The target was a UbiC transcription regulator-associated domain-containing protein from Pigmentiphaga sp. NML080357, possibly a single domain of it.

Target sequence: MMRRLHSRDGHPYLAARFVLDRELFKQGPPKRFRHEATLPILHELAGKRIAQANQVMTIGSADREMAALLELPLNAPVAHVVRRAIDTSGKLIYVGEGIYRGDSVRLEIALI

Starting binder sequence: SPDKLVTTIRFDPETGLFVLYVFLRFNGKEYEYNESADTVDGLARKINEVFDDVLEKVKSDPFMVDMAKLMAKTALLMLYYFFKDKDEEKQKQ

Backbone model:
């Protein structure tokens, strides 16, 4: 599991974490996963094996941990996004989760 | 702000379709949208249509609806990356 906190102008806007299949992680250099967008790497390593994918987004409110981590007031509006990729054998090979400040969605587009 | 706004975007391997599901609860009312398309471009059009309707319902506070629409479009990039060979074949038909 890898966890990343993305900032702009000194303010955090995204708390992200993801879980990657062990065999895929071994194929890619560890530095790439820290410095490059995860979806293009997954496509490169496992693109033809992926049979299902989904993204679920829920509008919610920041809890105490989220508010502290993203420097928001408690209950401030956030987007909770979960992405999953499942391979041809039915194995869940990628889970990505992100909590975004309401004003940060354009920066996510740039990072994918 | 809506009381609840959930968006699911996925590829269904059994049907070969790209699927959009949206649930909205706002001002004591609930709305549900189920759409599908053969191609990523087709799903993009369904996203626009559905979120235009959602925005009309939540026009007094559009910010979170606009955010949800943009996040739905990031899912199109995921679907394109993973399923572009299938998508490109369907677009030629």
């Amino acid at each position: 599991m890898m966890r990343r906190l993305h900032s702009r102008d000194g303010h955090p806007y995204l708390a992200a974490r993801f879980v990657l299949d062990r065999e895929l992680f071994k194929q890619g250099p560890p530095k790439r996963f820290r410095h490059e967008a995860t979806l293009p790497i997954l496509h490169e390593l496992a693109g033809k094996r992926i049979a299902q994918a989904n993204q679920v987004m829920t509008i919610g409110s920041a809890d105490r941990e989220m508010a502290a981590l993203l420097e928001l007031p408690l209950n401030a509006p956030v987007a909770h996004v979960v992405r999953r990729a499942i391979d041809t054998s039915g194995k869940l090979i990628y889970v990505g989760e992100g909590i975004y400040r309401g004003d940060s969605v354009r920066l996510e587009i740039a990072l994918i | 702000s809506p009381d609840k706004l959930v968006t699911t975007i996925r590829f269904d391997p059994e049907t070969g379709l790209f699927v959009l599901y949206v649930f909205l609860r706002f001002n004591g009312k609930e709305y549900e949208y189920n759409e599908s398309a053969d191609t990523v471009d087709g799903l993009a059009r369904k996203i626009n249509e559905v979120f235009d309707d959602v925005l009309e319902k939540v026009k007094s506070d559009p910010f979170m609806v606009d955010m949800a629409k943009l996040m739905a479009k990031t899912a199109l990039l995921m679907l394109y990356y993973f399923f572009k060979d299938k998508d490109e074949e369907k677009q030629k038909q």

All structures and outcomes here were computed with a structural model, so they are plausible predictions that no measurement has verified.

As a result of F82L, in the binder's second helix, predicted affinity was gained over the starting design. Phenylalanine had touched the target's L39, L42, H43, I50 and A53; leucine kept to the hydrophobic L39, L42 and I50. The binder also moved, and its first strand slid along the target's strand, with D3 replacing L5 as backbone partner of the target's I59. The smaller side chain may have allowed a better seating. This mutant became the reference, the best design so far and the basis for further edits.

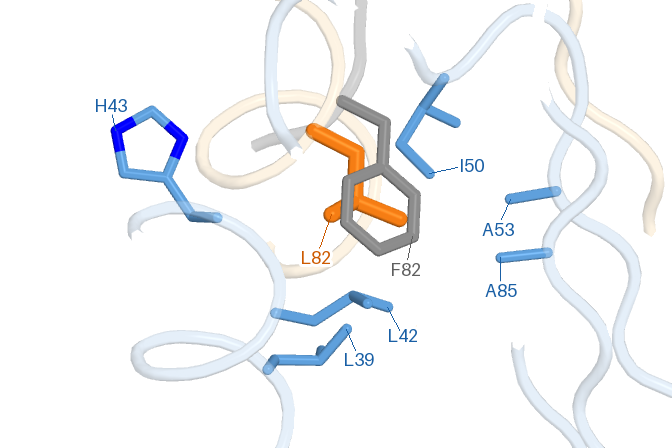
F82L beside the target's L39, L42, H43, I50 and A53, with the old side chain gray, the new one orange and target residues blue. Dashes in these pictures mark polar contacts in a single prediction; the text goes by what most predictions agree on, which may be fewer bonds.

L82Y with F83Y was a probable severe impairment. These neighbors on the second helix had lain against the target's L39, L42 and I50 to A53, but the mutant could not be placed reliably. Added bulk and hydroxyl groups may have suited this largely nonpolar patch poorly, though neither edit could be blamed alone.

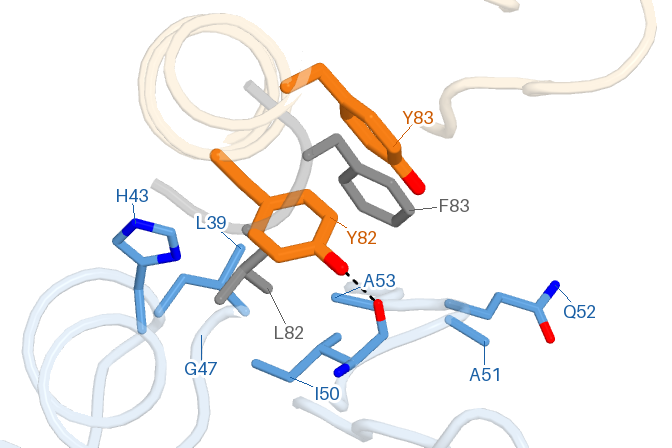
L82Y and F83Y with the target's L39, H43 and I50 to A53.

The mutant T7Q with Y81E gave a predicted affinity loss. On the binder's helix, glutamate kept a backbone hydrogen bond with the target's H43 but lacked tyrosine's contacts with L39 and P40. On the strand, position 7 switched its backbone pairing from the target's Q55 to M57. This return to the starting alignment may have contributed to the loss.

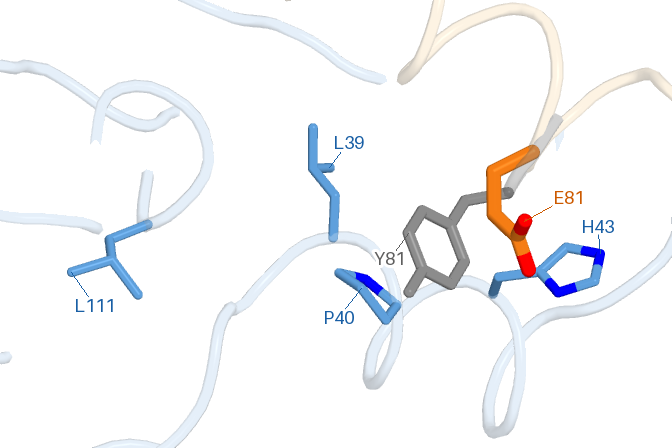
Y81E with the target's L39, P40, H43 and L111.

At first pass, I9L with M67H seemed to hurt predicted binding badly. The binder's strand slid back again, and position 9 paired with the target's Q55 instead of A53. In the second helix, methionine had rested on the target's M57 and A79, whereas histidine met A79, G102 and V105. A polar ring was plausibly a poor substitute for a flexible hydrophobic chain, but I9L could also have been responsible.

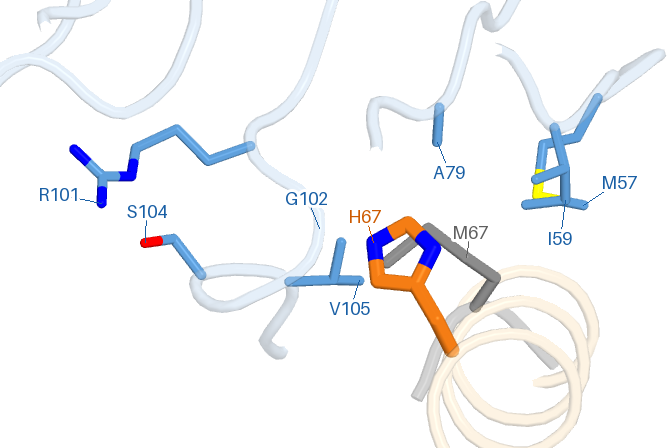
M67H with the target's M57, I59, A79, G102 and V105.

Predicted binding strength for K69E with Y81G, both in the second helix, seemed higher than for the reference. K69 had had no lasting partner, while glutamate formed a salt bridge with the target's R106. Glycine gave up tyrosine's contacts with the target's L39, P40 and H43 and only grazed L42. The new charge pair was an appealing explanation, though removing the ring might also have helped. This mutant, which retained F82L, became the reference.

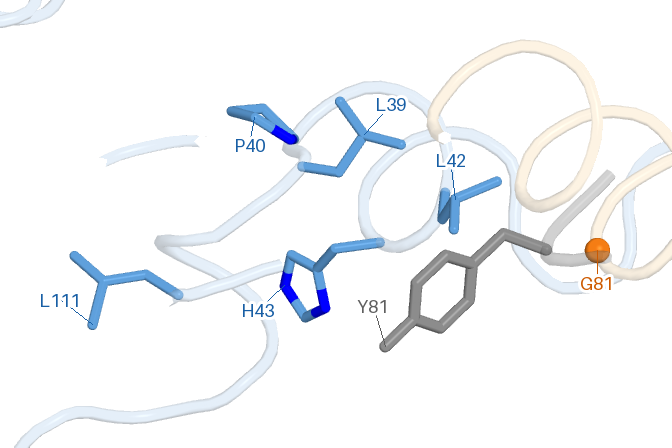
Y81G with the target's L39, P40, L42, H43 and L111.

As a result of K4S, in the binder's first strand, predicted affinity was lost. Lysine had only brushed the target's V56, M57 and T58, and serine still brushed the last two. So small a local difference explained little, although farther away the binder's T74 and L77 lost touch with the target's L39.

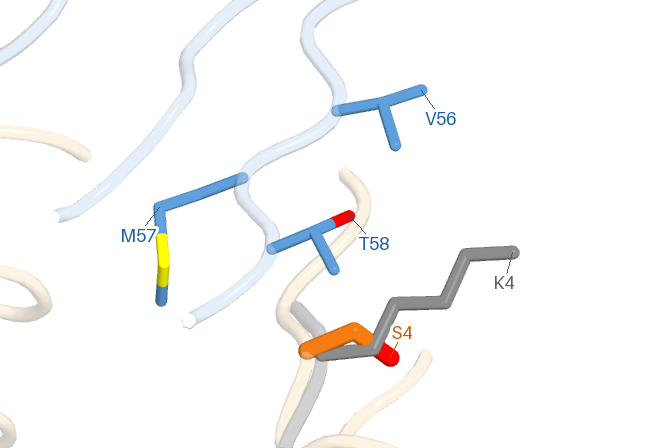
K4S with the target's V56, M57 and T58.

I9E with F83I was a probable severe impairment, and no dependable bound structure emerged. The binder's I9 had paired through its backbone with the target's A53, while F83 had covered I50 to A53. A charge in the pairing strand, a branched side chain replacing the flat ring, or both could have disrupted this region.

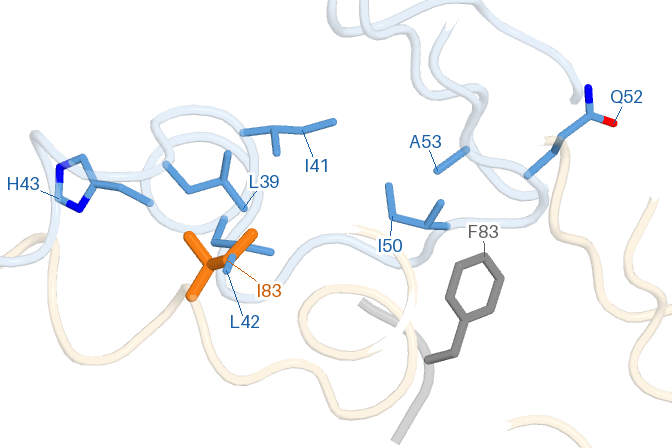
F83I, overlaid on the earlier design's pose, with the target's L39, L42, I50, Q52 and A53.

The mutant K4E gave a predicted affinity loss. Glutamate settled against the target's V56, which lysine had only skimmed, but the binder's T74 and L77 again left the target's L39. Since neutral and acidic replacements both fell short, lysine's charge may have mattered, though no contact showed how.

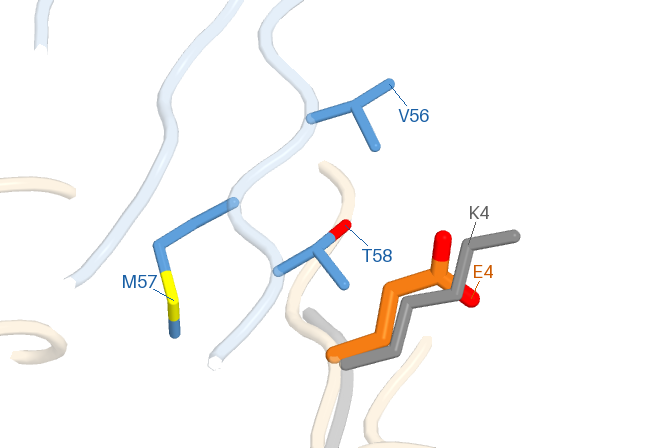
K4E with the target's V56, M57 and T58.

At first pass, T8S with F63Q seemed to hurt predicted binding. On the binder's strand, serine traded threonine's contacts with the target's Q52 and N54 for a hydrogen bond to Q52. In the second helix, F63 had nestled among the target's I59, P77, V78, A79, R101, G102 and V105, whereas glutamine reached only I59. Putting an amide in this mostly nonpolar site was the likelier cost, though the edits were not separated.

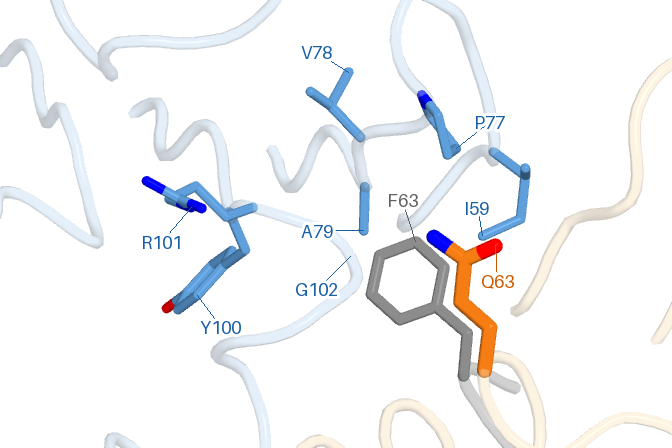
F63Q with the target's I59, P77, V78, A79, R101 and G102.

Predicted binding strength for F83M seemed lower than for the reference. The binder's phenylalanine had spanned the target's I50, A51, Q52 and A53, but methionine touched only Q52. This single edit suggested that hydrophobicity was not enough here, and that the ring's broad, flat shape mattered.

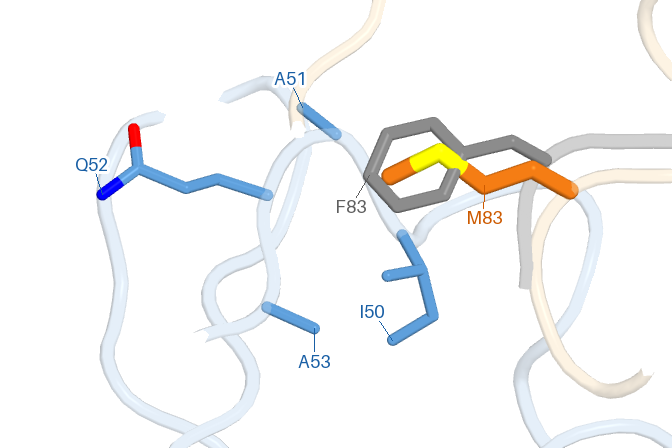
F83M with the target's I50, A51, Q52 and A53.

As a result of F63N, a great deal of predicted affinity was lost. Asparagine made only glancing contact with the target's G102, abandoning the rest of the surface that phenylalanine had covered. Short and polar, it presumably could neither fill the site nor compensate for the water it shed.

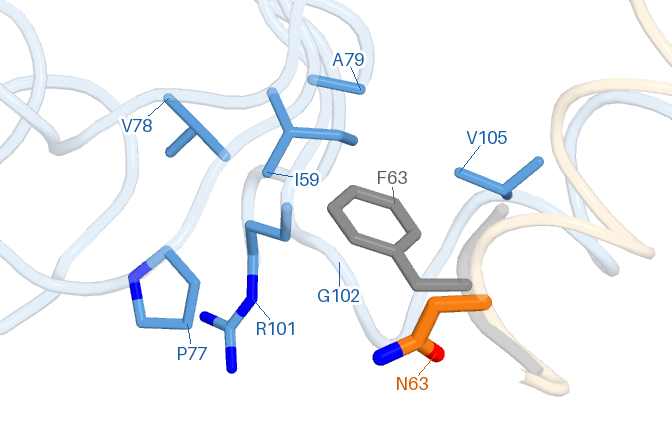
F63N with the target's I59, P77 to A79, R101, G102 and V105.

D3Q, in the loop before the binder's first strand, probably made no difference to predicted binding, and the reference was kept. Both residues lay against the target's I59 and formed a backbone hydrogen bond with it. That bond did not involve the side chain, which may explain why the charge was dispensable.

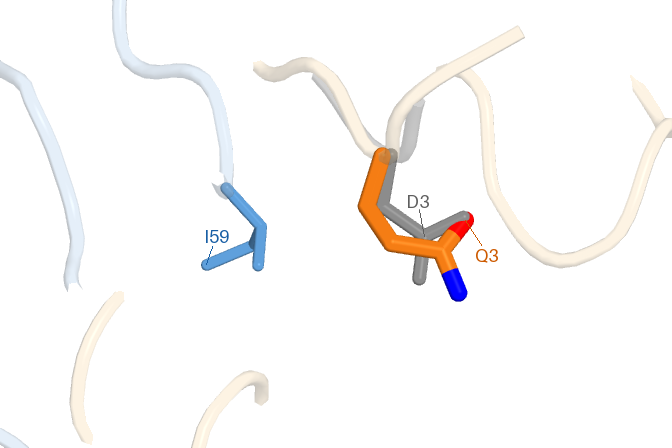
D3Q with the target's I59.

The mutant F63L gave predicted affinity about equal to that of the reference, and was not carried forward. Of phenylalanine's partners on the target, leucine kept only I59 and G102. Its much better showing than asparagine, which is similar in shape, suggested that nonpolar character counted for more here than breadth of contact.

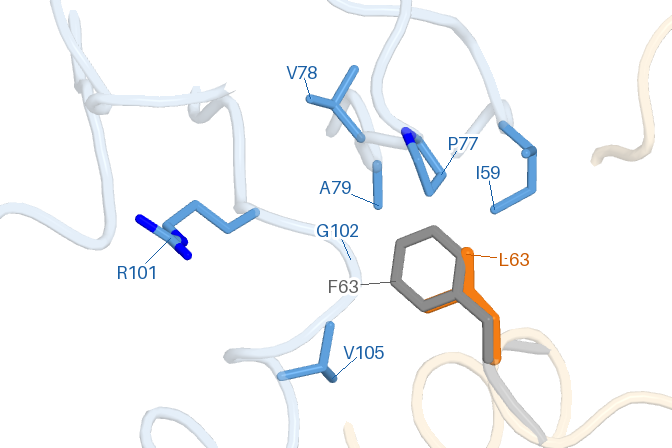
F63L with the target's I59, P77 to A79, R101, G102 and V105.

At first pass, K73F with F83Y seemed to hurt predicted binding badly, and the mutant's placement was uncertain. K73, in the second helix, had hydrogen-bonded to the backbone of the target's I109 and leaned on I112; a phenylalanine side chain cannot make that bond. Both mutants containing F83Y had now fared very poorly, which cast suspicion on the added hydroxyl, but that edit was never tested alone.

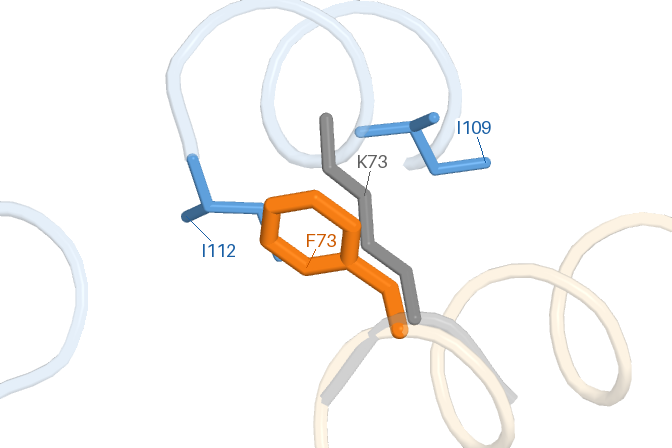
K73F, overlaid on the earlier design's pose, with the target's I109 and I112.

Predicted binding strength for D66K, also in the second helix, seemed lower than for the reference. Aspartate had touched the target's V105 and formed a salt bridge with R106. Lysine kept only the V105 contact, and the binder's E69 lost its own bridge to R106. The charge reversal apparently undid both ion pairs.

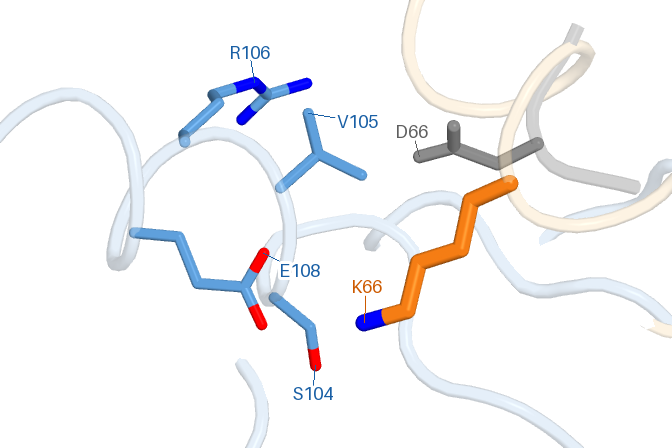
D66K with the target's S104, V105, R106 and E108.

As a result of F11L with D66N, predicted affinity was lost. Position 11 on the binder's strand kept its backbone bond to the target's A51. Asparagine at 66 stayed against the target's V105, but the salt bridges to R106 from binder positions 66 and 69 both disappeared again. Removing the negative charge may therefore have been enough, although F11L could have contributed.

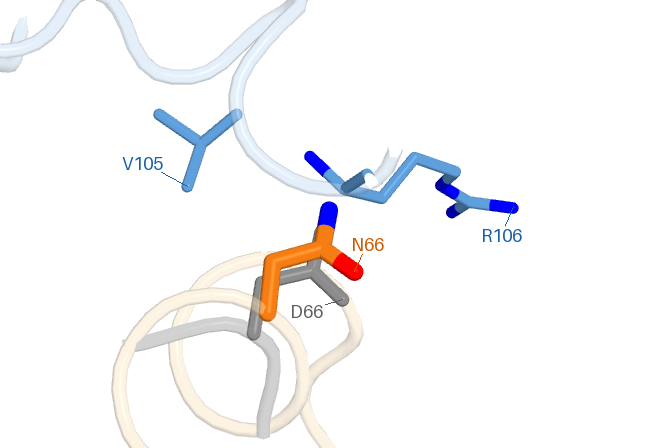
D66N with the target's V105 and R106.

The best design overall carried F82L, K69E and Y81G. It was predicted to bind far better than the starting design, with a confidently modelled interface.

Final binder sequence: SPDKLVTTIRFDPETGLFVLYVFLRFNGKEYEYNESADTVDGLARKINEVFDDVLEKVKSDPFMVDMAELMAKTALLMLYGLFKDKDEEKQKQ

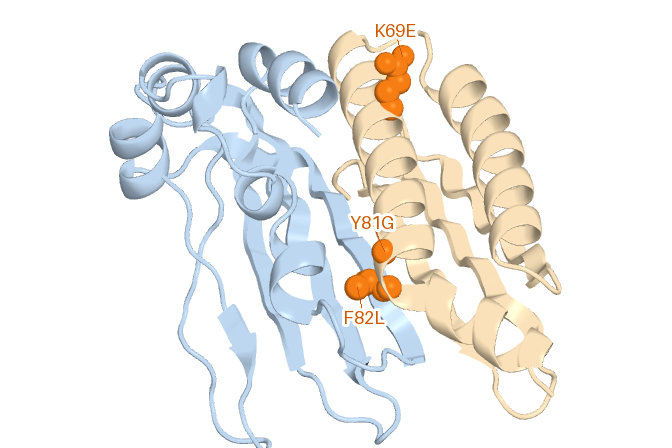
The whole final complex, with the target pale blue, the binder pale orange and side chains that differ from the start as orange spheres.

Taken together, the predictions favored a binder that paired one strand with the target and laid a helix alongside it. Binder residues 3, 5, 7, 9 and 11 formed backbone bonds with the target's I59, M57, Q55, A53 and A51, respectively, and mutants that slipped out of this alignment did worse. Position 3 accepted aspartate or glutamine, while position 4 preferred lysine for unclear reasons.

Along the helix, the predictions favored phenylalanine or leucine at 63 against the target's I59 and G102, leucine at 82 among its L42 and I50, and phenylalanine at 83 across its I50 to A53. The binder's M67 and M71 covered the target's M57, and K73 bonded to the backbone of its I109, though none was tested alone. Acidic side chains at 66 and 69 complemented the target's R106, and position 81 did not need a large side chain, at least alongside E69. The edits to avoid were polar residues at 63, replacement of F83 and loss of the negative charge at 66, with weaker evidence against histidine at 67 and tyrosine at 82.